# A nanobody against an Aureivirga ester cyclase

The surface that this nanobody covers on its target, an ester cyclase from Aureivirga, combines a helix bearing both acidic and hydrophobic side chains with a nearby stretch of strand and loop. Every structure and every effect on binding described here is computed, not measured.

Target sequence: MVCKKQEVIKTLVRELFNGYNFEVFDTLFTKNMKSMGTIAGHFEENGIDELKSINNLFQSCFSNFHAEIKEIFSEKNKVCVVLEVTGIHDKDIFMGMEPKGNSFRFESFNVFYFEGNLISGHWGISNMIRHLDLLK

Starting nanobody: QVQLQESGGGLVQPGGSLRLSCAASGSSISDNVVGWYRQPPGKQREWVATITDDGEIKYADSVKGRFAISRDNAKNTVYLQMNDLKPEDTAVYYCNAQYEFRQSWGQGTQVTVSS

Folding the sequences together gives this model.
Amino acid sequence: MVCKKQEVIKTLVRELFNGYNFEVFDTLFTKNMKSMGTIAGHFEENGIDELKSINNLFQSCFSNFHAEIKEIFSEKNKVCVVLEVTGIHDKDIFMGMEPKGNSFRFESFNVFYFEGNLISGHWGISNMIRHLDLLK
Amino acid sequence: QVQLQESGGGLVQPGGSLRLSCAASGSSISDNVVGWYRQPPGKQREWVATITDDGEIKYADSVKGRFAISRDNAKNTVYLQMNDLKPEDTAVYYCNAQYEFRQSWGQGTQVTVSS
Repeated sequence: MVCKKQEVIKTLVRELFNGYNFEVFDTLFTKNMKSMGTIAGHFEENGIDELKSINNLFQSCFSNFHAEIKEIFSEKNKVCVVLEVTGIHDKDIFMGMEPKGNSFRFESFNVFYFEGNLISGHWGISNMIRHLDLLK
Repeated sequence: QVQLQESGGGLVQPGGSLRLSCAASGSSISDNVVGWYRQPPGKQREWVATITDDGEIKYADSVKGRFAISRDNAKNTVYLQMNDLKPEDTAVYYCNAQYEFRQSWGQGTQVTVSS
């Protein structure tokens, strides 16, 4: 049987991360979805606003941005997904690095929490240091 | 998530100086790459200056030699010293803080250079 929660995450990756379809926020998430991020402080009460900000930053800086699912597994109300993210730094300055057309690759580990089949929470980390080296 | 508040804007004559402040709250800004951007009237927002967490500094060509960015992590604040101001520098100035894939913007402060 296909896990419905995993299918929601596959849809999220395809439609939001790779397709920039922000309509998924109305269909895949609870209204009060929470960010549980551990990276640099923020006061986002709504995890949807955080995800919009991240995806807008990616669009402003990178071309050929693509997220590929390397691992996906679930336990109870959680889905874990490992993404390989690739792209080209050729648009805006990112983290103090000028766009020089360099390719980049990094990995992120993401945990999505569910209420029923709707995403109710998220946190993630990445190997950002390696990705910064590739942009220099 | 860090919250940013700009201050120090105002009306100044050509050749004058202003110091903008970007005060951060909610968490430390010490690990963030901080930049100043500006939006001139009727134009798109443009990058002005950046200071990294380890102190590397870059400027847009239009402001080199006139503007100086600095950070004071003990005060959780980043500054933009603007000297020899020109009418072309008239804009709303925004502070931006980035850490990995997250960013925060301030509300902006108006700088008007009037001859």

Residues are numbered sequentially along each chain, without an antibody numbering scheme. At the start, the binder's CDR3 lies against target Glu50, Ile54, Leu57 and Phe58, while CDR1, CDR2 and the framework meet target Ile93, Met95 and Gly96. Each round alters the running best and is compared with it.

## CDR3 and the neighbouring loops

Round 1 makes p.Arg102Pro + p.Gln103Glu. Binder Arg102 forms a salt bridge with target Glu50, and binder Gln103 rests on target Leu57. The variant ranks lower and has no reliable pose. Removing a positive charge and adding a negative one near an acidic residue may be unfavourable, as may proline's rigidity.

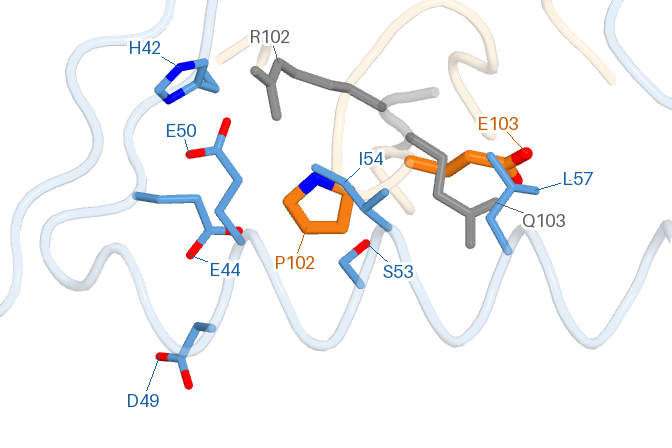
The changes p.Arg102Pro + p.Gln103Glu are overlaid on the earlier pose near target Glu50 and Leu57, with old side chains gray, new ones orange and target residues blue. Only one of the repeated predictions is pictured each time, with dashes for its possible hydrogen bonds; the description keeps to bonds found in a majority of the models.

Round 2 combines p.Val33Ile + p.Gln98Phe. Binder Val33 touches target Met95, whose backbone hydrogen-bonds to binder Gln98. The pair is predicted to be damaging, leaving the placement uncertain. Phenylalanine's side chain cannot make that bond, which is one possible cause.

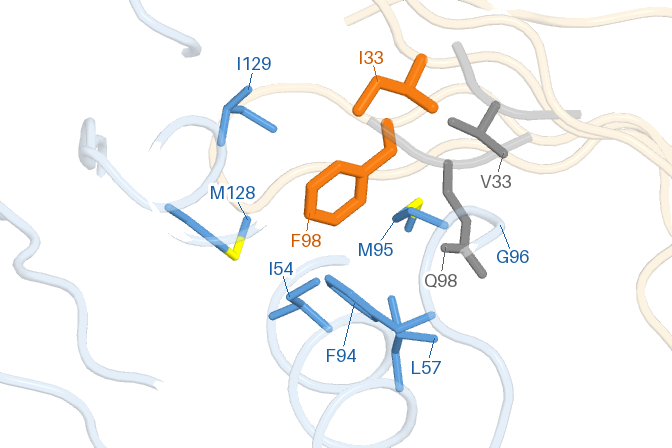
The changes p.Val33Ile + p.Gln98Phe are shown with target Phe94, Met95 and Gly96.

In round 3, p.Val33Leu + p.Gln103Ile replaces the residues touching target Met95 and Leu57, respectively. This is a poorer predicted binder, with no dependable pose to explain why more hydrophobic side chains do not help.

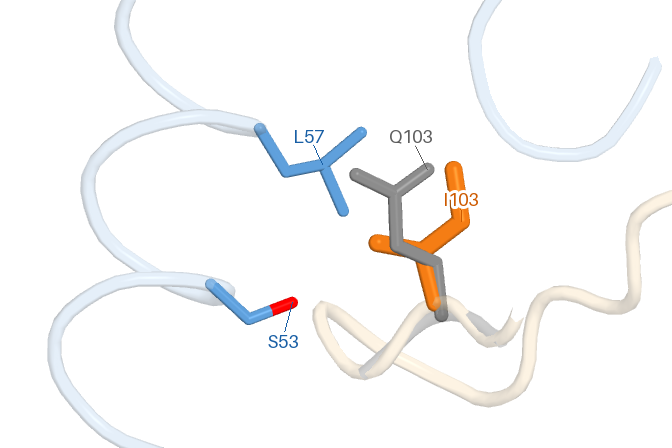
The change p.Gln103Ile is overlaid on the earlier pose beside target Ser53 and Leu57.

Round 4 tests p.Thr52Gln + p.Phe101His. Binder Thr52 grazes target Met95 and Gly96, while binder Phe101 sits among target Ile54, Phe58, Phe106, Ser126 and Met128. The modelled interface deteriorates and the pose becomes doubtful. Histidine may be too polar for this largely hydrophobic patch, though the two changes cannot be separated.

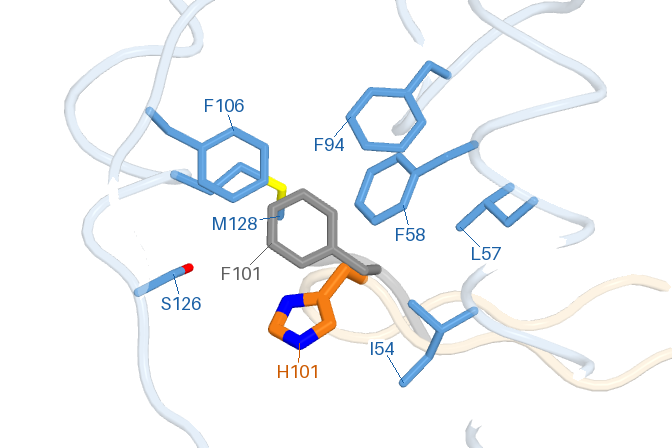
The change p.Phe101His is shown among target Ile54, Phe58, Phe106 and Met128.

Round 5 makes p.Arg102Tyr alone, replacing the salt-bridge partner of target Glu50. The variant is predicted to bind much more tightly and becomes the running best. The tyrosine lies against target Glu50 and Ile54, suggesting that a broad ring on the helix is worth more here than a charge pair.

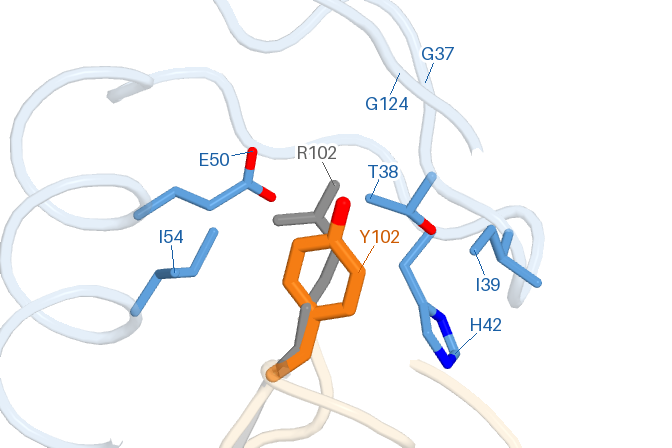
The change p.Arg102Tyr is shown beside target Glu50 and Ile54.

Round 6 introduces p.Glu100Arg + p.Phe101Trp. Binder Glu100 hydrogen-bonds to target Ser126 and touches Met128 and Ile129; binder Phe101 contacts target Ile54, Phe58 and Met128. The variant ranks lower. In a shifted pose, the arginine only brushes target His42 and Leu57, while the tryptophan extends its reach to residues including target Phe94 and Met95. The framework engages target Asp92 and Ile93, but binder Tyr102 leaves the helix contacts it had gained, a loss that may outweigh the rest.

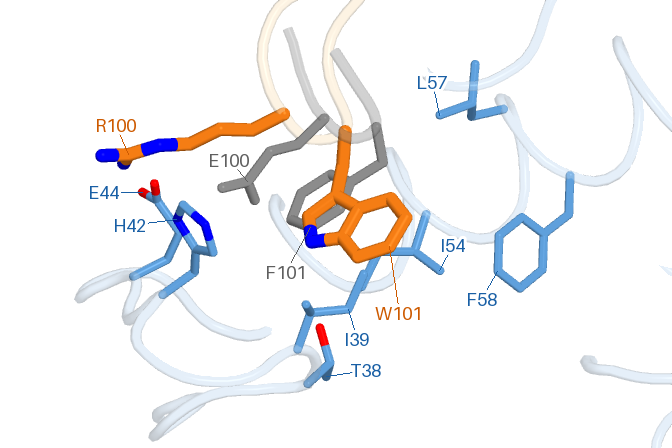
The changes p.Glu100Arg + p.Phe101Trp are shown near target His42, Ile54 and Phe58, with the old binder overlaid on the new pose.

In round 7, p.Tyr102Arg + p.Gln103Ser replaces the ring on target Glu50 and Ile54 and the glutamine on target Leu57. The result is a far poorer predicted binder with no credible pose. This agrees with round 5's preference for tyrosine, although serine may contribute.

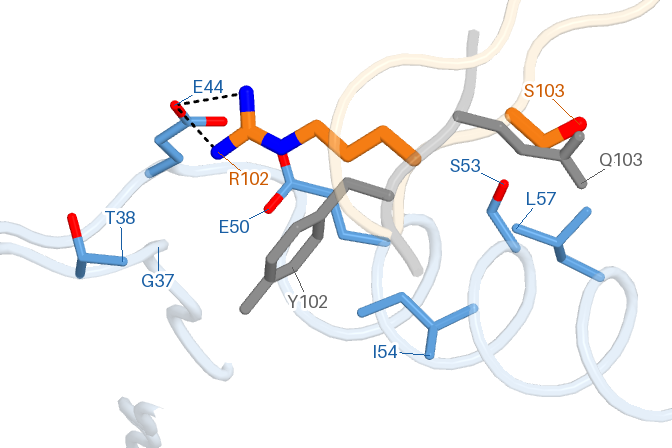
The changes p.Tyr102Arg + p.Gln103Ser are shown with target Glu50, Ile54 and Leu57.

## CDR2, CDR3 and the target's strand and loop

Round 8 pairs p.Thr50Phe + p.Glu100Arg. Binder Thr50 scarcely reaches target Ile93 and Gly96, and binder Glu100 still lies by target Ser126, Met128 and Ile129. The modelled interface improves, and both changes are carried forward. The pose shifts, with the new phenylalanine covering target Ile93, Gly96 and Glu98 and the arginine making only light contacts, including target His42. Binder Tyr37 gains target Asp92 and a hydrogen bond to the Ile93 backbone, binder Val33 moves from target Met95 to Gly96, and binder Tyr102 loses target Ile54. Fuller coverage of the strand and loop plausibly helps, but neither change is isolated.

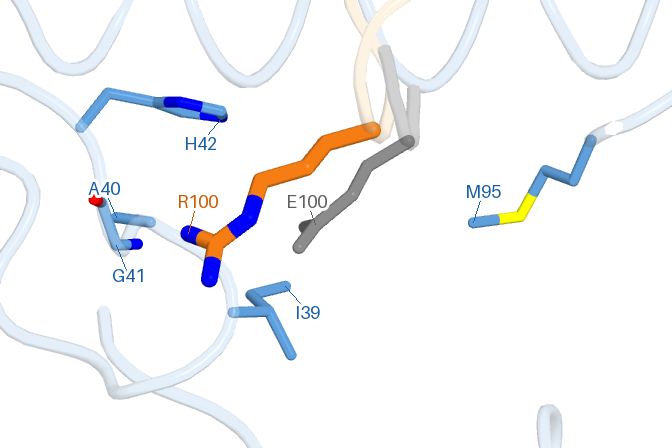
The change p.Glu100Arg is shown near target Ile39, Ala40 and His42, with the old binder overlaid on the new pose.

Round 9 makes p.Lys58His + p.Phe101Trp. Binder Lys58 is now in faint contact with target Glu98, and binder Phe101 meets target Ile54, Leu57, Phe58, Met95 and Met128. The pair is predicted to be advantageous and joins the running best. The histidine rests against target Glu98 and hydrogen-bonds to it. The tryptophan trades target Leu57 for Phe94 and hydrogen-bonds to target Thr38, as its ring NH allows. Either could explain the gain. Arg100 and Trp101 ranked lower together in round 6, so their value apparently depends on the surrounding binder residues.

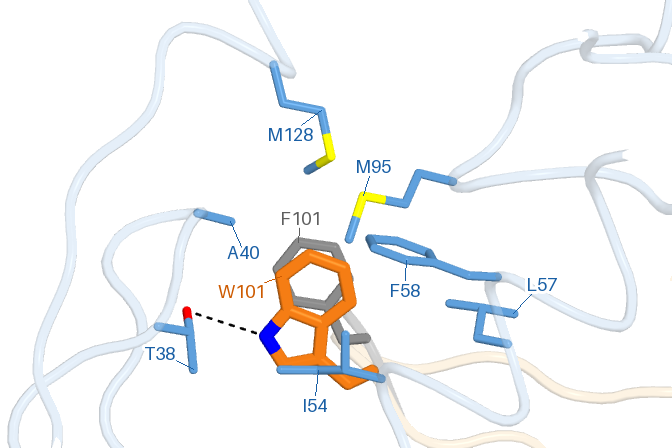
The change p.Phe101Trp is shown with target Thr38, Ile54, Phe58 and Met128.

Round 10 tries p.Phe50Leu, at the ring covering target Ile93, Gly96 and Glu98. Binding is predicted to be weaker. Leucine keeps target Ile93 and Glu98 but misses Gly96, and binder Trp101 exchanges target Met95 for Leu57. A flat ring probably fits better over glycine's exposed backbone.

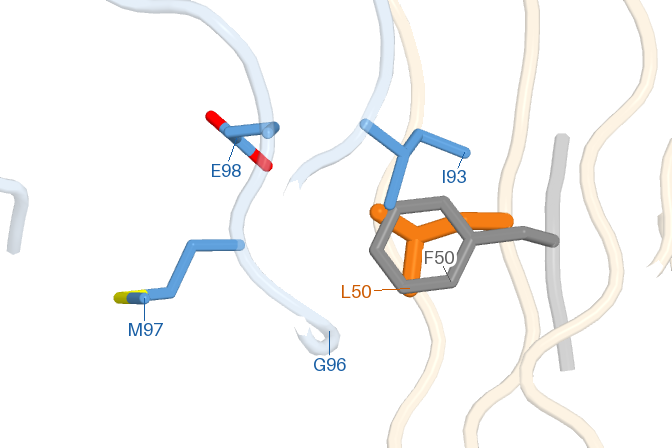
The change p.Phe50Leu is shown beside target Ile93, Gly96 and Glu98.

Round 11 brings p.Arg100Pro + p.Trp101Leu. Binder Arg100 leans on target His42, and binder Trp101 fills the hydrophobic patch while bonding to target Thr38. The variant ranks far lower and cannot be placed with confidence. Leucine lacks the indole's area and hydrogen-bond donor, and proline may distort the loop.

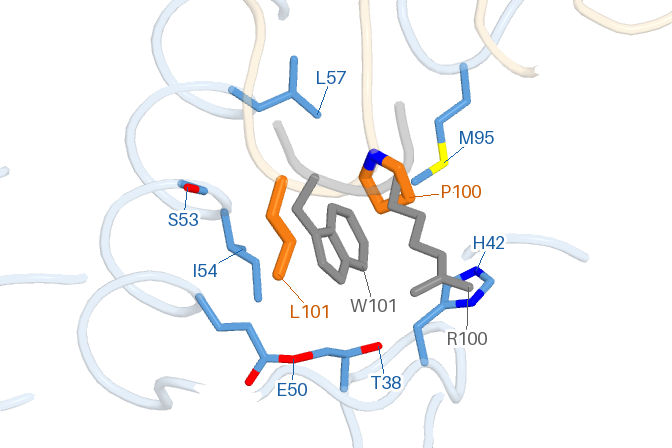
The changes p.Arg100Pro + p.Trp101Leu are overlaid on the earlier pose near target Thr38, His42 and Ile54.

In round 12, p.Phe50Ile puts a branched side chain in place of the ring on target Ile93, Gly96 and Glu98. The modelled interface deteriorates. Isoleucine keeps target Ile93 and Gly96 but misses Glu98, on which binder His58 also stops packing, although binder Tyr102 gains target Glu50. Like leucine, it seems unable to span the whole site.

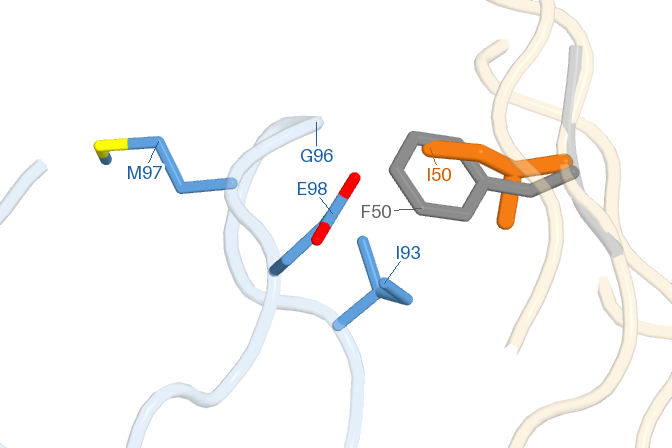
The change p.Phe50Ile is shown beside target Ile93, Gly96 and Glu98.

Round 13 combines p.Gln98Val + p.Trp101His. Binder Gln98 now touches target Leu57 and hydrogen-bonds to the backbone of target Ile93 and Met95; binder Trp101 occupies the patch around target Phe58. The pair is predicted to be severely damaging, and no clear pose emerges. Valine's side chain cannot supply those bonds, and histidine offers less hydrophobic surface, so both are suspect.

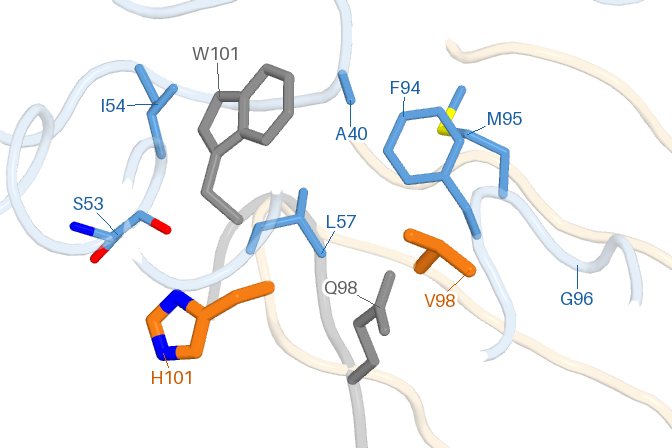
The changes p.Gln98Val + p.Trp101His are shown with target Ile54, Leu57, Phe94 and Met95.

Round 14 tests p.Phe50Trp + p.Arg100Lys, altering the contacts with target Ile93, Gly96 and Glu98 and with target His42. The variant is predicted to bind much more weakly, and its placement is unresolved. Although aromaticity and charge are preserved, tryptophan may be too bulky, or lysine may lack arginine's flat packing surface.

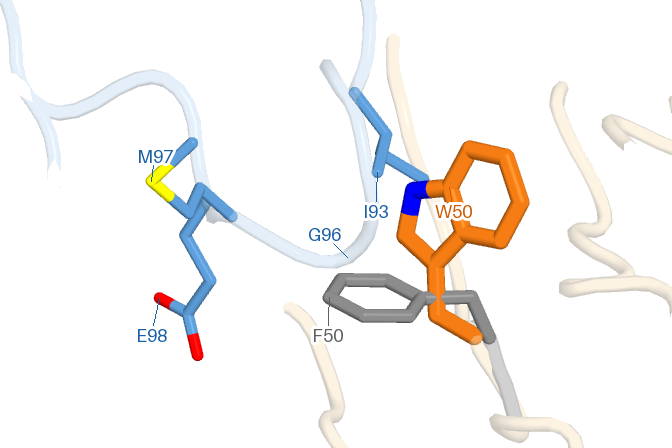
The change p.Phe50Trp is overlaid on the earlier pose near target Ile93, Gly96 and Glu98.

Round 15 makes p.Gln98Leu + p.Arg100Gln, replacing the partners of the target's Ile93 and Met95 backbone and of its His42. It ranks far lower, without a trustworthy pose. Again a hydrophobic residue at binder position 98 accompanies a decline, consistent with a need for hydrogen bonding, but again it is not the only change.

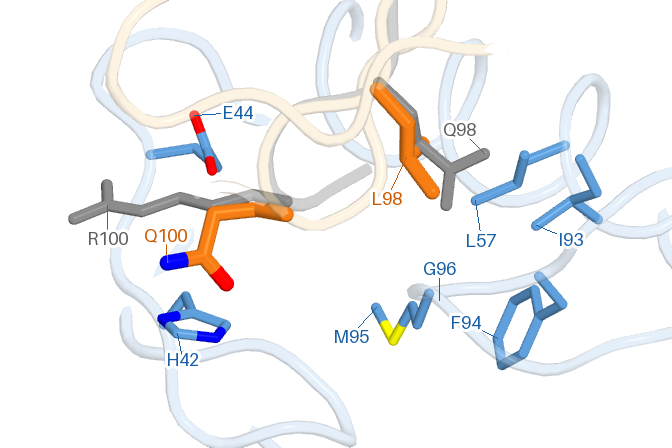
The changes p.Gln98Leu + p.Arg100Gln are overlaid on the earlier pose near target His42, Ile93 and Met95.

Round 16 introduces p.Asp31Gly + p.Phe50Thr. Binder Asp31 has no consistent target contact, whereas binder Phe50 spans target Ile93, Gly96 and Glu98. This is a much poorer predicted binder, with no settled pose. Returning to the small threonine probably uncovers that site, though glycine could also loosen CDR1.

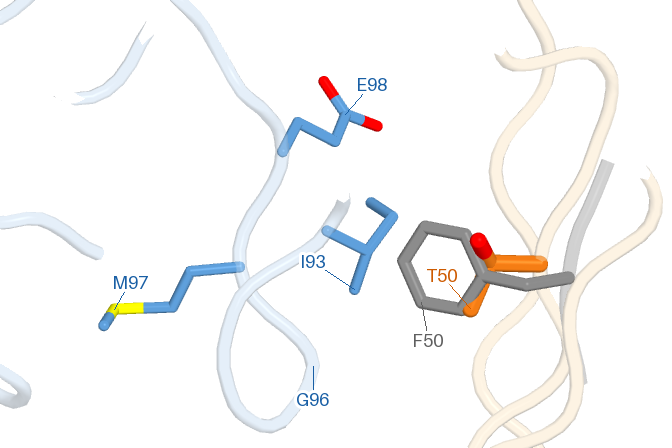
The change p.Phe50Thr is shown beside target Ile93, Gly96 and Glu98.

Round 17 makes p.Phe50Gln alone, at the same contact with target Ile93, Gly96 and Glu98. The modelled interface deteriorates sharply, and the pose is no longer reliable. Since leucine and isoleucine cost less, this position appears to need hydrophobic character as well as reach.

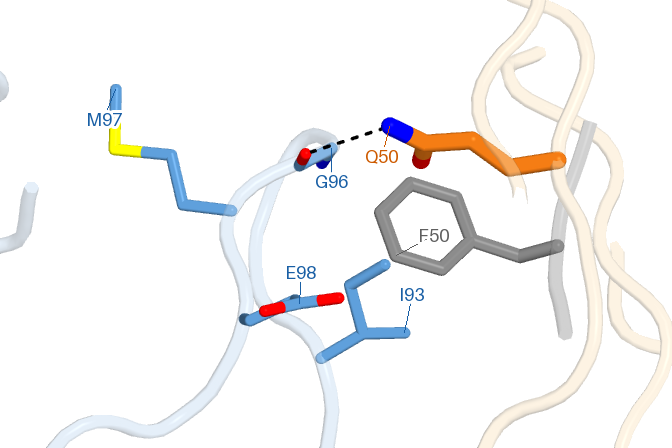
The change p.Phe50Gln is shown beside target Ile93, Gly96 and Glu98.

## The assembled interface

The best design overall comes from round 9 and carries p.Thr50Phe + p.Lys58His + p.Glu100Arg + p.Phe101Trp + p.Arg102Tyr. It ranks far higher than the start, and its predicted interface is moderately confident.

Final nanobody: QVQLQESGGGLVQPGGSLRLSCAASGSSISDNVVGWYRQPPGKQREWVAFITDDGEIHYADSVKGRFAISRDNAKNTVYLQMNDLKPEDTAVYYCNAQYRWYQSWGQGTQVTVSS

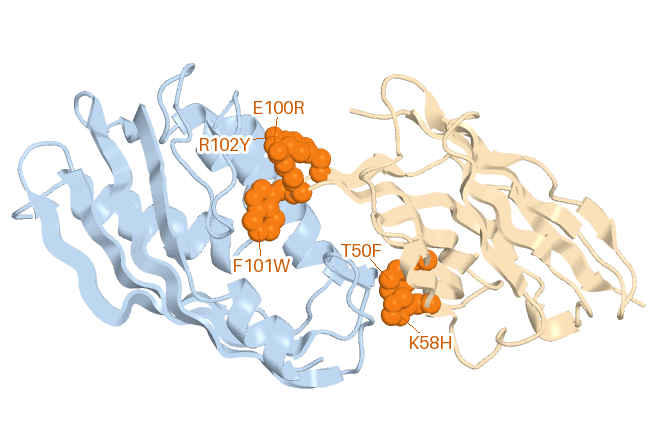
The whole final complex is shown with the target pale blue, the binder pale orange and side chains that differ from the start as orange spheres.

The predictions favor aromatic side chains at binder positions 50, 101 and 102. Phe50 spans target Ile93, Gly96 and Glu98, and outranks leucine, isoleucine and especially glutamine. Trp101 meets target Ile54, Phe58, Phe94, Met95 and Met128 and bonds to Thr38, though its benefit is seen only alongside other changes. Tyr102, the only change that improves the design by itself, ends up against target Ser53.

Around these rings, the favored design places polar partners: binder Gln98 and Tyr37 for the backbone of target Ile93, with Gln98 also bonding to that of Met95, binder His58 for target Glu98, binder Arg45 for target Asp92, and binder Gln103 for target Ser60. Binder Arg100 rests on target His42, and binder Trp47 covers target Ile93, Glu98 and Pro99.

The predictions argue against small, aliphatic or polar residues at binder position 50 and against restoring arginine at 102. On the weaker evidence of paired changes, they also disfavor tryptophan at 50, hydrophobic residues at 98, histidine or leucine at 101, and proline at 100 or 102.